# Side-chain substitutions in an antibody Fv designed against ribonuclease PH

The target is ribonuclease PH from Cryobacterium, possibly a single domain of it: MNKRAVLKKIRDAAKARGLDYREVELTNHTGIVVGETRSTIGRHSEVAEGTARAFYKQFEKELGKGWWR

The starting binder is an antibody Fv with heavy and light variable domains: VH: QVQLVQSGAEVKKPGSSVKVSCKASGGSISSYSISWVRQAPGQGLEWMGWILPLFGITNYAQKFQGRVIITADESSNTAYMELNSLKSEDTAVYYCAKGPDLFDSGYYVDHNDYLDIWGQGTMVTVSS VL: DIVLTQTPLSLPVSLGDQASISCRSSQSLSESYAKKHFHWYLQKPGQSPKLLIYKGSNRYSGVPDRFSGSGSGTDFTLKISRVEAEDLGVYFCSQMDEGGQITFGAGTKLELK

Co-folded model of the target and the binder:
């Protein structure tokens, strides 16, 4: 999967719920903050489907259980 | 108006460890990076590594990889640098310094590596 | 991995002189990356270092306009148009490589003749 598409999905879901989305490009990671949830994803443009799902799951507190489906 | 205040001077024996603290005031350490930079007497500046407390990410200088541990405690607003297996060559003033705010006027920012506020320094003397 | 070579290592001046300090990087980073991650610091006697110029040419808050930074690629220059007594001290350049490793130059001591 494309990393930009993964991040866009999180950003759009945050916007739909009136939550701020913040993103910072780090040397080896991209840092993401939604509400009180903060996480990082590697800088590679391609993301394995299992990695993307695990990443989406980290935001369930803010975005809802199974929100990416 | 962030200030960084470091722990006091220490005298250590070779083979021991030191842990220097860096307490921030006037803002949260989760808003920026904290770097550690040392200066041996009469010498230049040597970067040791940094931490991004918000994400719990560290980056160590290759020279110190395996000997340095940089940590942060958001609840006490304090960063720490621990240097192990001390040698006489580790005698130096140890500085903490912060980067600018990770999130300036926008939702998307590149990480900046310049160090805008510095602590007062902590003298660590390693002698037998 | 970057080696920053500052020249001169010692710069004797009279007050009111123009001063110029050079810093050369051992690595050929992309031009935008090189400047974006290149900075100058001043350490006055008995003090912590202070940020002077960031991203090659931006003066930090409170830095007088007699200080200017320029350069790109591997060659960077700091100029002081008219040296004042409070400008004396050691000037350090710094640069971060694409792997996040930060290097300082050895320093240039600006001192009275």
């Amino acid at each position: 999967m494309n990393k930009r598409a993964v991040l866009k999905k999180i950003r759009d879901a945050a916007k739909a719920r009136g939550l701020d989305y913040r993103e910072v490009e780090l040397t080896n990671h991209t840092g993401i903050v939604v509400g009180e949830t903060r996480s990082t994803i590697g800088r590679h443009s391609e993301v394995a489907e299992g990695t993307a799902r695990a990443f989406y799951k980290q935001f369930e507190k803010e975005l809802g259980k199974g929100w990416w489906r | 108006q962030v200030q960084l205040v470091q722990s006091g001077a220490e005298v250590k024996k070779p083979g021991s460890s030191v842990k220097v603290s860096c307490k921030a005031s006037g803002g949260s350490i989760s808003s920026y990076s904290i770097s550690w930079v040392r200066q041996a007497p009469g010498q230049g500046l040597e970067w040791m590594g940094w931490i991004l407390p918000l994400f719990g990410i560290t980056n160590y200088a290759q020279k110190f990889q395996g000997r340095v541990i940089i940590t942060a405690d958001e609840s006490s607003n304090t960063a720490y640098m621990e240097l192990n297996s001390l040698k006489s060559e580790d005698t130096a003033v140890y500085y903490c310094a912060k980067g600018p705010d990770l999130f300036d006027s926008g939702y998307y920012v590149d990480h900046n590596d310049y160090l805008d506020i510095w602590g007062q320094g902590t003298m660590v003397t390693v002698s037998s | 991995d970057i080696v920053l070579t500052q020249t001169p290592l010692s710069l004797p001046v009279s007050l009111g002189d123009q001063a110029s300090i050079s810093c050369r990087s051992s690595q050929s980073l992309s031009e935008s990356y090189a400047k974006k991650h290149f900075h100058w610091y001043l350490q006055k006697p008995g003090q912590s270092p202070k940020l002077l110029i960031y991203k090659g040419s931006n003066r930090y808050s409170g830095v007088p306009d007699r200080f200017s930074g320029s350069g790109s690629g591997t060659d960077f220059t700091l100029k002081i148009s008219r040296v004042e007594a409070e400008d004396l001290g050691v000037y350090f350049c710094s640069q971060m490589d694409e792997g996040g490793q930060i290097t300082f130059g050895a320093g240039t001591k600006l001192e009275l003749k």

The site centers on the target's strand from Arg22 to Glu25, its flanking loops, and neighboring strands carrying Val33 and Arg38 to Thr40. Heavy-chain CDR-H3 runs along the first strand, making backbone hydrogen bonds with Glu23 and Glu25, while CDR-H2 covers the adjoining surface. Residues are numbered sequentially along each chain, not by an antibody scheme.

Every complex here is a model, and every binding outcome is a prediction rather than a measurement. Each candidate is built on the baseline, the best design so far, and compared with it.

Candidate 1 changes heavy-chain phenylalanine 55 to asparagine. The predicted interaction loses a great deal of strength against the baseline. In CDR-H2, the phenylalanine ring lies across the target's Val24, Gly31, Val33 and Arg38 to Thr40. A small polar amide probably cannot cover that surface, though the variant yields no reliable pose to inspect.

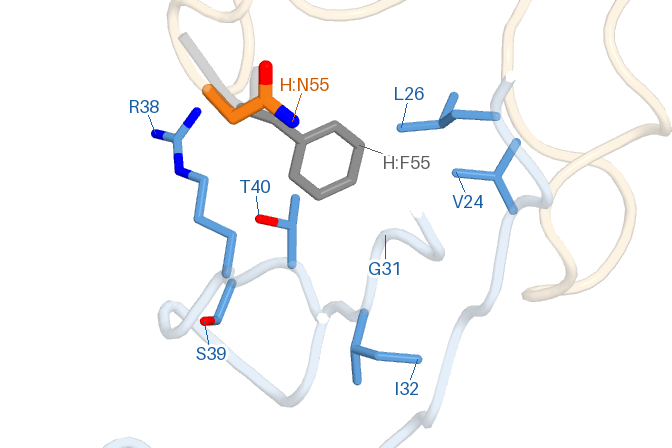
Heavy-chain phenylalanine 55 (old side chain, gray) to asparagine (new, orange), overlaid on the baseline pose with target residues including Val24, Gly31 and Arg38 (blue). These views use one predicted model apiece and draw its polar contacts as dashes; the text follows the consensus of the predictions, so the two can differ.

Candidate 2 changes heavy-chain phenylalanine 55 to threonine. This greatly destabilizes the modeled complex, and again the binder's placement is uncertain. Threonine offers a methyl group but little reach, which suggests that the patch around the target's Gly31 needs a broad nonpolar partner.

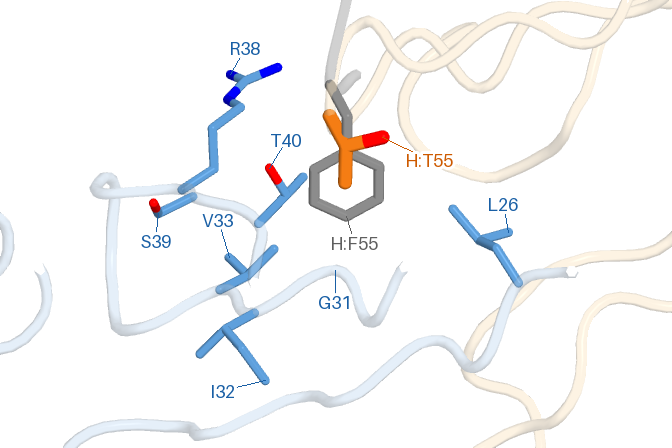
Heavy-chain phenylalanine 55 to threonine, with target Gly31, Val33 and Arg38 to Thr40.

Candidate 3 changes heavy-chain serine 30 to asparagine. The variant is predicted to bind about as strongly as the baseline. Both side chains only graze the target's Arg38 from CDR-H1, so swapping one small polar group for another probably matters little. The serine stays.

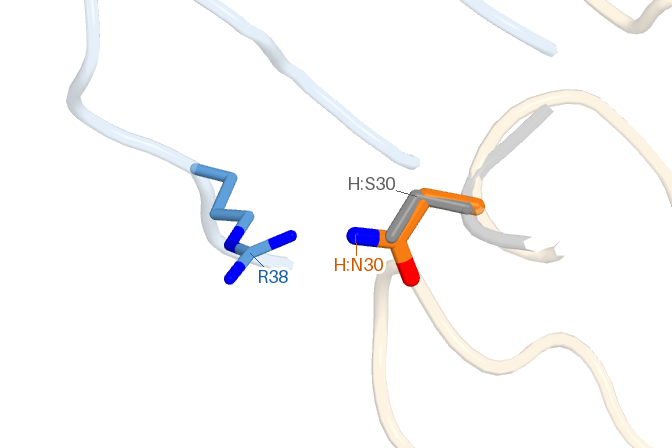
Heavy-chain serine 30 to asparagine, beside target Arg38.

Candidate 4 changes heavy-chain proline 53 to lysine, leucine 54 to aspartate and phenylalanine 103 to glutamine, plus light-chain glycine 99 to serine. Predicted affinity falls sharply, and no dependable pose emerges. In the baseline, heavy-chain Leu54 rests on the target's Arg38 and heavy-chain Phe103 on Arg22, Val24 and Val33, while the other two positions contribute little contact. Losing two hydrophobic side chains is a plausible cause, but the substitutions cannot be separated.

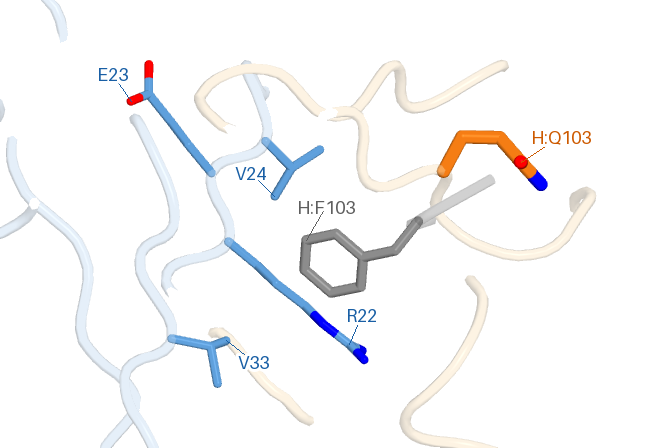
Heavy-chain phenylalanine 103 to glutamine, overlaid on the baseline pose with target Arg22, Glu23, Val24 and Val33.

Candidate 5 changes heavy-chain phenylalanine 103 to leucine. Predicted binding is a step back from the baseline. Leucine still meets the target's Arg22 but no longer reaches Val24 or Val33. Heavy-chain Leu102 picks up Val24, while heavy-chain Ile57 slips off His29. Being hydrophobic seems insufficient here without the span of the ring.

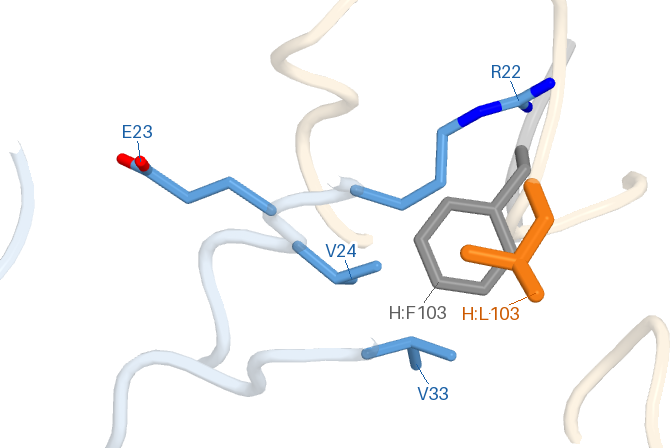
Heavy-chain phenylalanine 103 to leucine, with target Arg22, Val24 and Val33.

Candidate 6 changes heavy-chain leucine 54 to glutamate. The modeled interaction loses much of its strength, leaving no trustworthy pose. An acid beside the target's Arg38 looks attractive, but leucine already packs against that residue and hydrogen-bonds to it through the backbone. Heavy-chain Glu74, in the framework, also supplies a salt bridge. Nonpolar packing is probably worth more here than another charge.

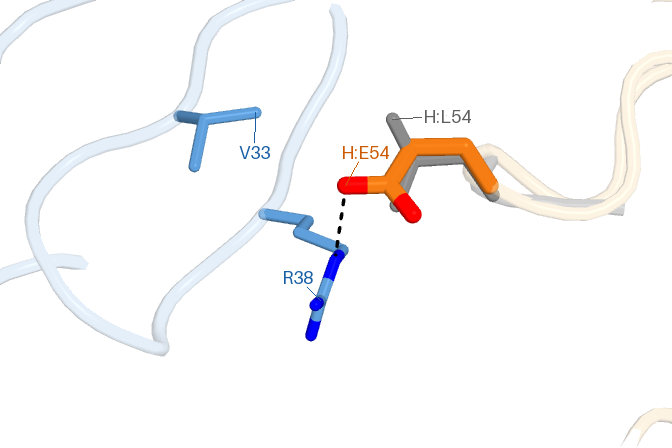
Heavy-chain leucine 54 to glutamate, with target Val33 and Arg38.

Candidate 7 changes heavy-chain leucine 102 to tyrosine. The substitution is predicted to destabilize the complex. Tyrosine settles against the target's Val24, which leucine only brushes, but heavy-chain Phe103 loses its contact with Val33. The added bulk may disturb a more valuable neighbor.

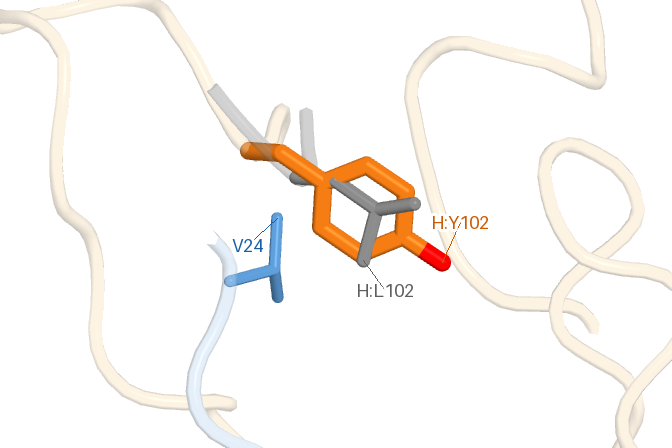
Heavy-chain leucine 102 to tyrosine, beside target Val24.

Candidate 8 changes heavy-chain tyrosine 107 to methionine. The variant is expected to bind more strongly, and it becomes the baseline. Methionine keeps the backbone hydrogen bond with the target's Glu23 but lies against Asp20 and Arg22 instead of Tyr21. Heavy-chain Tyr108 gives up Glu25 for Tyr21 and the helix residue Arg11, and heavy-chain Val109 gains Val24. The benefit may come from this reseating of CDR-H3 as much as from methionine itself.

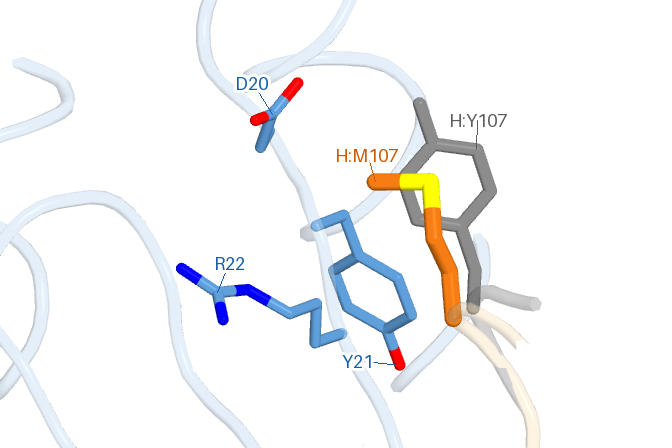
Heavy-chain tyrosine 107 to methionine, with target Asp20, Tyr21 and Arg22.

Candidate 9 changes heavy-chain histidine 111 to arginine. Predicted affinity goes down. Arginine preserves the backbone hydrogen bond with the target's Glu25 and the packing on Leu26. New contacts even appear elsewhere, including a hydrogen bond from heavy-chain Tyr108 to Arg11. The contacts do not explain the loss, although a charge against Leu26 may be costly.

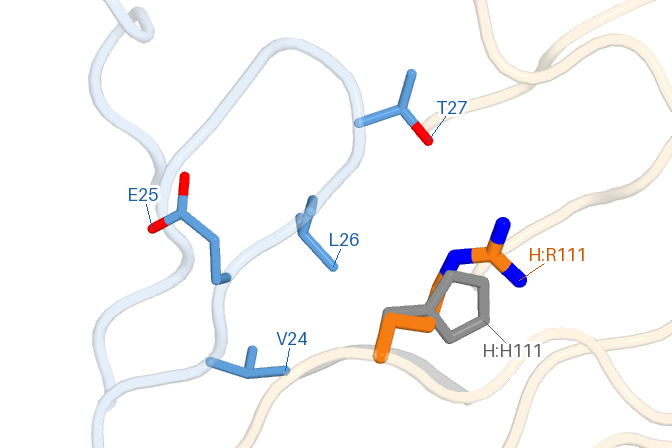
Heavy-chain histidine 111 to arginine, with target Val24 to Thr27.

Candidate 10 changes heavy-chain leucine 54 to glutamine. This is a large regression in predicted binding, with no settled pose. Glutamine is neutral, so charge alone is unlikely to explain the glutamate result. Both variants remove the branched hydrocarbon that lies against the target's Arg38.

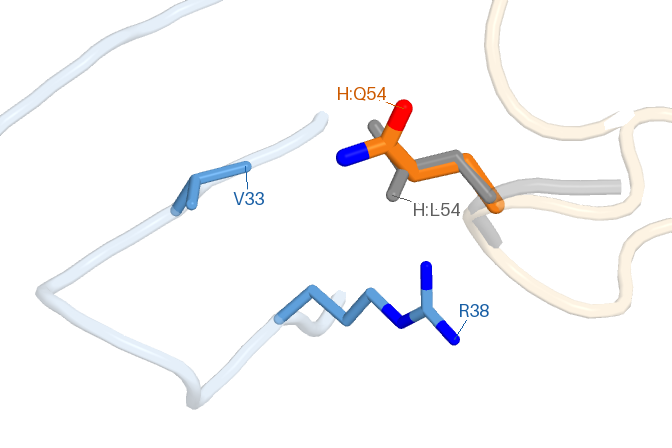
Heavy-chain leucine 54 to glutamine, with target Val33 and Arg38.

Candidate 11 changes heavy-chain leucine 52 to isoleucine, leucine 54 to alanine, phenylalanine 55 to proline and phenylalanine 103 to aspartate. The predicted interaction is far weaker, and the binder cannot be placed reliably. The original residues together cover the target's Val24, Leu26, Val33 and Arg38. Much of that hydrophobic cover is removed at once, so no single substitution can be blamed.

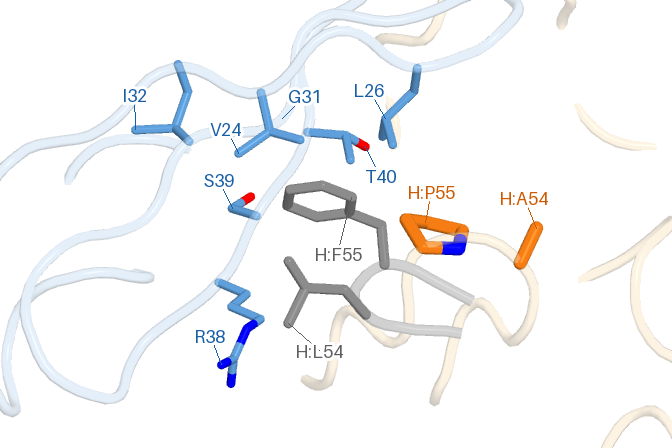
Heavy-chain phenylalanine 55 to proline and leucine 54 to alanine, with target residues including Val24, Leu26 and Arg38.

Candidate 12 changes heavy-chain threonine 58 to isoleucine. The modeled complex is about as stable as before. Neither side chain makes lasting contact with the target, so the extra hydrophobic surface presumably has nothing to bury against. The threonine stays.

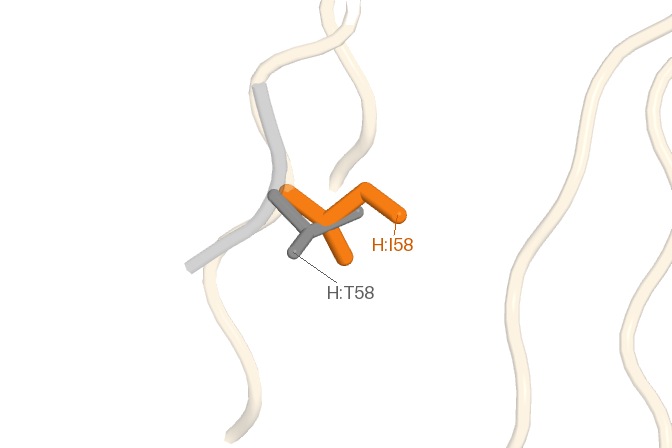
Heavy-chain threonine 58 to isoleucine, with no target residue near enough to draw.

Candidate 13 changes heavy-chain isoleucine 57 to leucine, methionine 107 to tyrosine, aspartate 110 to threonine and asparagine 112 to threonine. The variant is predicted to bind more strongly, and all four substitutions enter the baseline. The returning tyrosine keeps methionine's contacts and adds a hydrogen bond to the target's Asp20. Heavy-chain Thr110 rests on Glu25, where aspartate put an acid near an acid, and heavy-chain Phe103 gains Glu23. Heavy-chain Leu57 meets His29 and Thr40 as isoleucine did, and position 112 stays clear of the target. The new hydrogen bond and the removed charge could both help, but neither is tested alone.

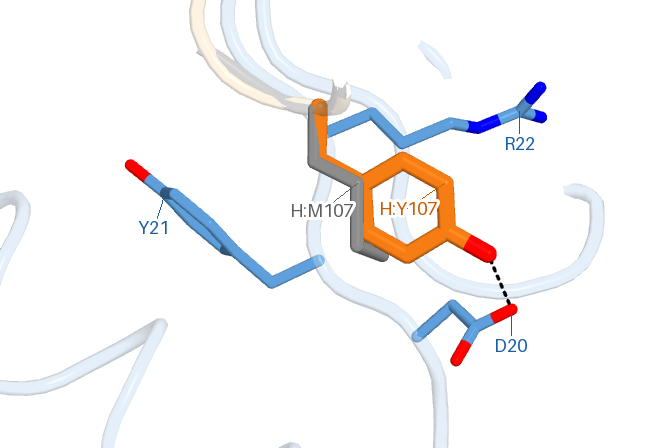
Heavy-chain methionine 107 to tyrosine, with target Asp20, Tyr21 and Arg22.

Candidate 14 changes heavy-chain histidine 111 to phenylalanine. Predicted affinity goes up, making this the new baseline. The backbone hydrogen bond with the target's Glu25 and the packing on Leu26 both remain, and light-chain Met96 now reaches Thr27. A nonpolar ring probably suits Leu26 better than polar histidine, a reading that also fits the result with arginine.

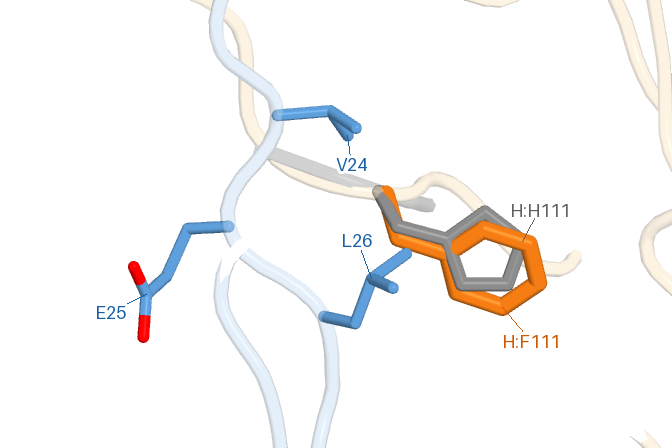
Heavy-chain histidine 111 to phenylalanine, with target Val24, Glu25 and Leu26.

Candidate 15 changes heavy-chain leucine 54 to aspartate. Predicted binding regresses from the baseline. Aspartate keeps the backbone hydrogen bond to the target's Arg38 and forms a salt bridge with Arg22, but abandons leucine's packing on Val33 and Arg38. Heavy-chain Phe55 shifts from Arg38 and Ser39 toward Arg22 and Glu23, and heavy-chain Trp50 replaces Leu52 against the target's Leu26. The salt bridge apparently does not repay the disturbed packing.

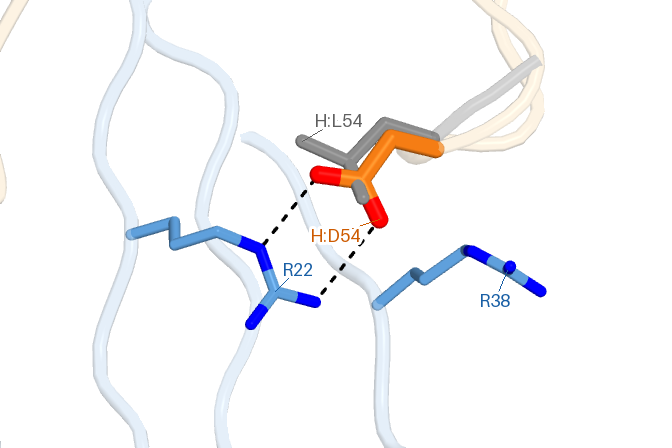
Heavy-chain leucine 54 to aspartate, with the earlier binder overlaid on the new pose beside target Arg22 and Arg38.

Candidate 16 changes heavy-chain phenylalanine 103 to alanine, tyrosine 108 to glutamate and threonine 110 to glutamine, plus light-chain glycine 99 to lysine. The modeled interaction weakens greatly. Alanine retains only the target's Arg22, while glutamate loses Arg11 and Tyr21 and brings its charge close to Glu23. Glutamine lies against Glu25, and lysine merely skims Asn28. Heavy-chain Tyr107 also leaves Asp20 for Arg11. Lost aromatic packing and charge repulsion are likely contributors, in unknown shares.

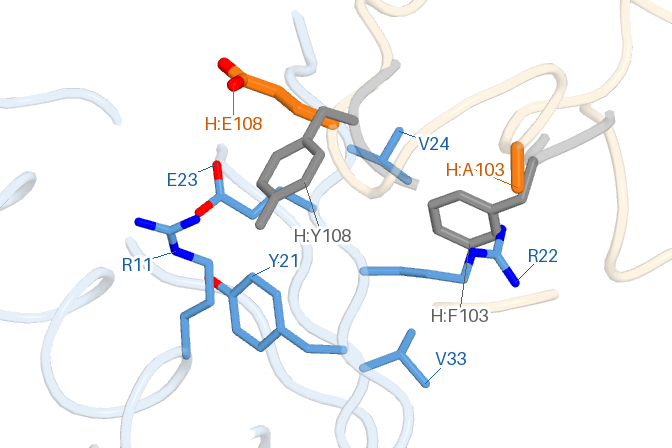
Heavy-chain phenylalanine 103 to alanine and tyrosine 108 to glutamate, with target Arg11, Tyr21 to Val24 and Val33.

Candidate 17 changes heavy-chain phenylalanine 103 to asparagine and tyrosines 107 and 108 to phenylalanine, plus light-chain glycine 100 to leucine. The set strongly destabilizes the predicted complex. Asparagine trades broad packing for a hydrogen bond to the target's Arg22. Heavy-chain Phe107, lacking a hydroxyl, moves from Asp20 and Arg22 to Tyr21, and heavy-chain Phe108 keeps only Glu23. Light-chain Leu100 gains Thr27 as light-chain Met96 loses it. Candidate 5 makes position 103 a suspect, but this combination cannot confirm it.

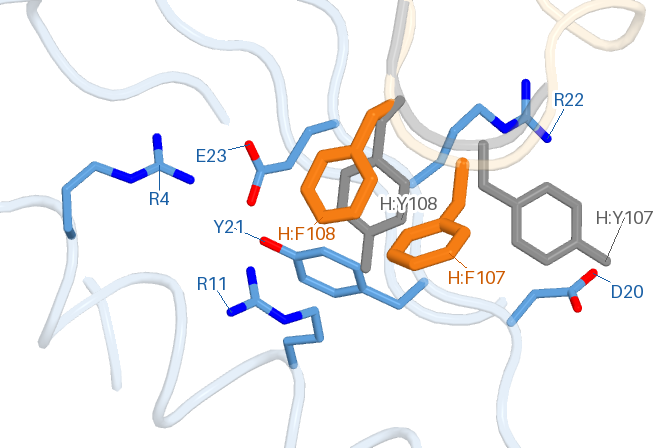
Heavy-chain tyrosines 107 and 108 to phenylalanine, with target residues including Arg11 and Asp20 to Glu23.

Candidate 18 changes heavy-chain tyrosine 108 to phenylalanine. The variant is expected to bind about as strongly as the baseline, so the tyrosine stays. Either ring contacts the target's Arg11, Tyr21 and Glu23. The hydroxyl appears dispensable, and this substitution alone is unlikely to explain candidate 17.

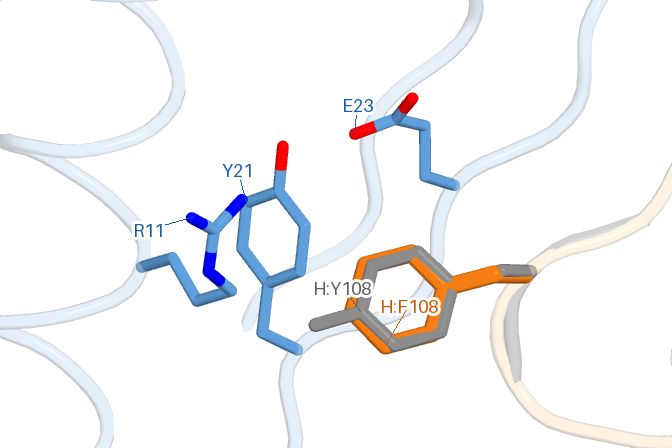
Heavy-chain tyrosine 108 to phenylalanine, with target Arg11, Tyr21 and Glu23.

The best design overall is candidate 14: VH: QVQLVQSGAEVKKPGSSVKVSCKASGGSISSYSISWVRQAPGQGLEWMGWILPLFGLTNYAQKFQGRVIITADESSNTAYMELNSLKSEDTAVYYCAKGPDLFDSGYYVTFTDYLDIWGQGTMVTVSS VL: DIVLTQTPLSLPVSLGDQASISCRSSQSLSESYAKKHFHWYLQKPGQSPKLLIYKGSNRYSGVPDRFSGSGSGTDFTLKISRVEAEDLGVYFCSQMDEGGQITFGAGTKLELK

It is predicted to bind far better than the starting Fv, with a confidently modeled interface. Four heavy-chain substitutions separate them: isoleucine 57 to leucine, aspartate 110 to threonine, histidine 111 to phenylalanine and asparagine 112 to threonine. Position 107 ends as it began, with tyrosine.

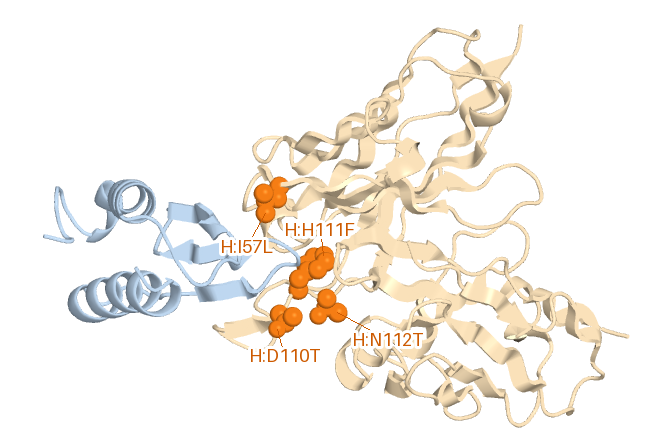
The whole final complex, with the target pale blue, the binder pale orange and side chains that differ from the start as orange spheres.

Against this target, the predictions favor a CDR-H3 backbone paired with the exposed strand, surrounded by large nonpolar side chains. Heavy-chain residues 107, 109 and 111 supply the backbone hydrogen bonds to the target's Glu23 and Glu25. Phenylalanine is preferred at heavy-chain 55 and 103, over the target's Val24 and Val33, and at heavy-chain 111, against Leu26. Heavy-chain 54 does best as leucine, against Val33 and Arg38. Heavy-chain 108 accepts either tyrosine or phenylalanine. At heavy-chain 107, both methionine and tyrosine feature in improved designs when they lie against Asp20 and Arg22.

The predictions argue against shrinking heavy-chain 55 or 103, putting tyrosine at heavy-chain 102, or placing arginine at heavy-chain 111. They also disfavor an acid or amide at heavy-chain 54, however inviting the target's nearby arginines look. At this site, the models reward keeping the hydrophobic packing intact over trading it for a salt bridge.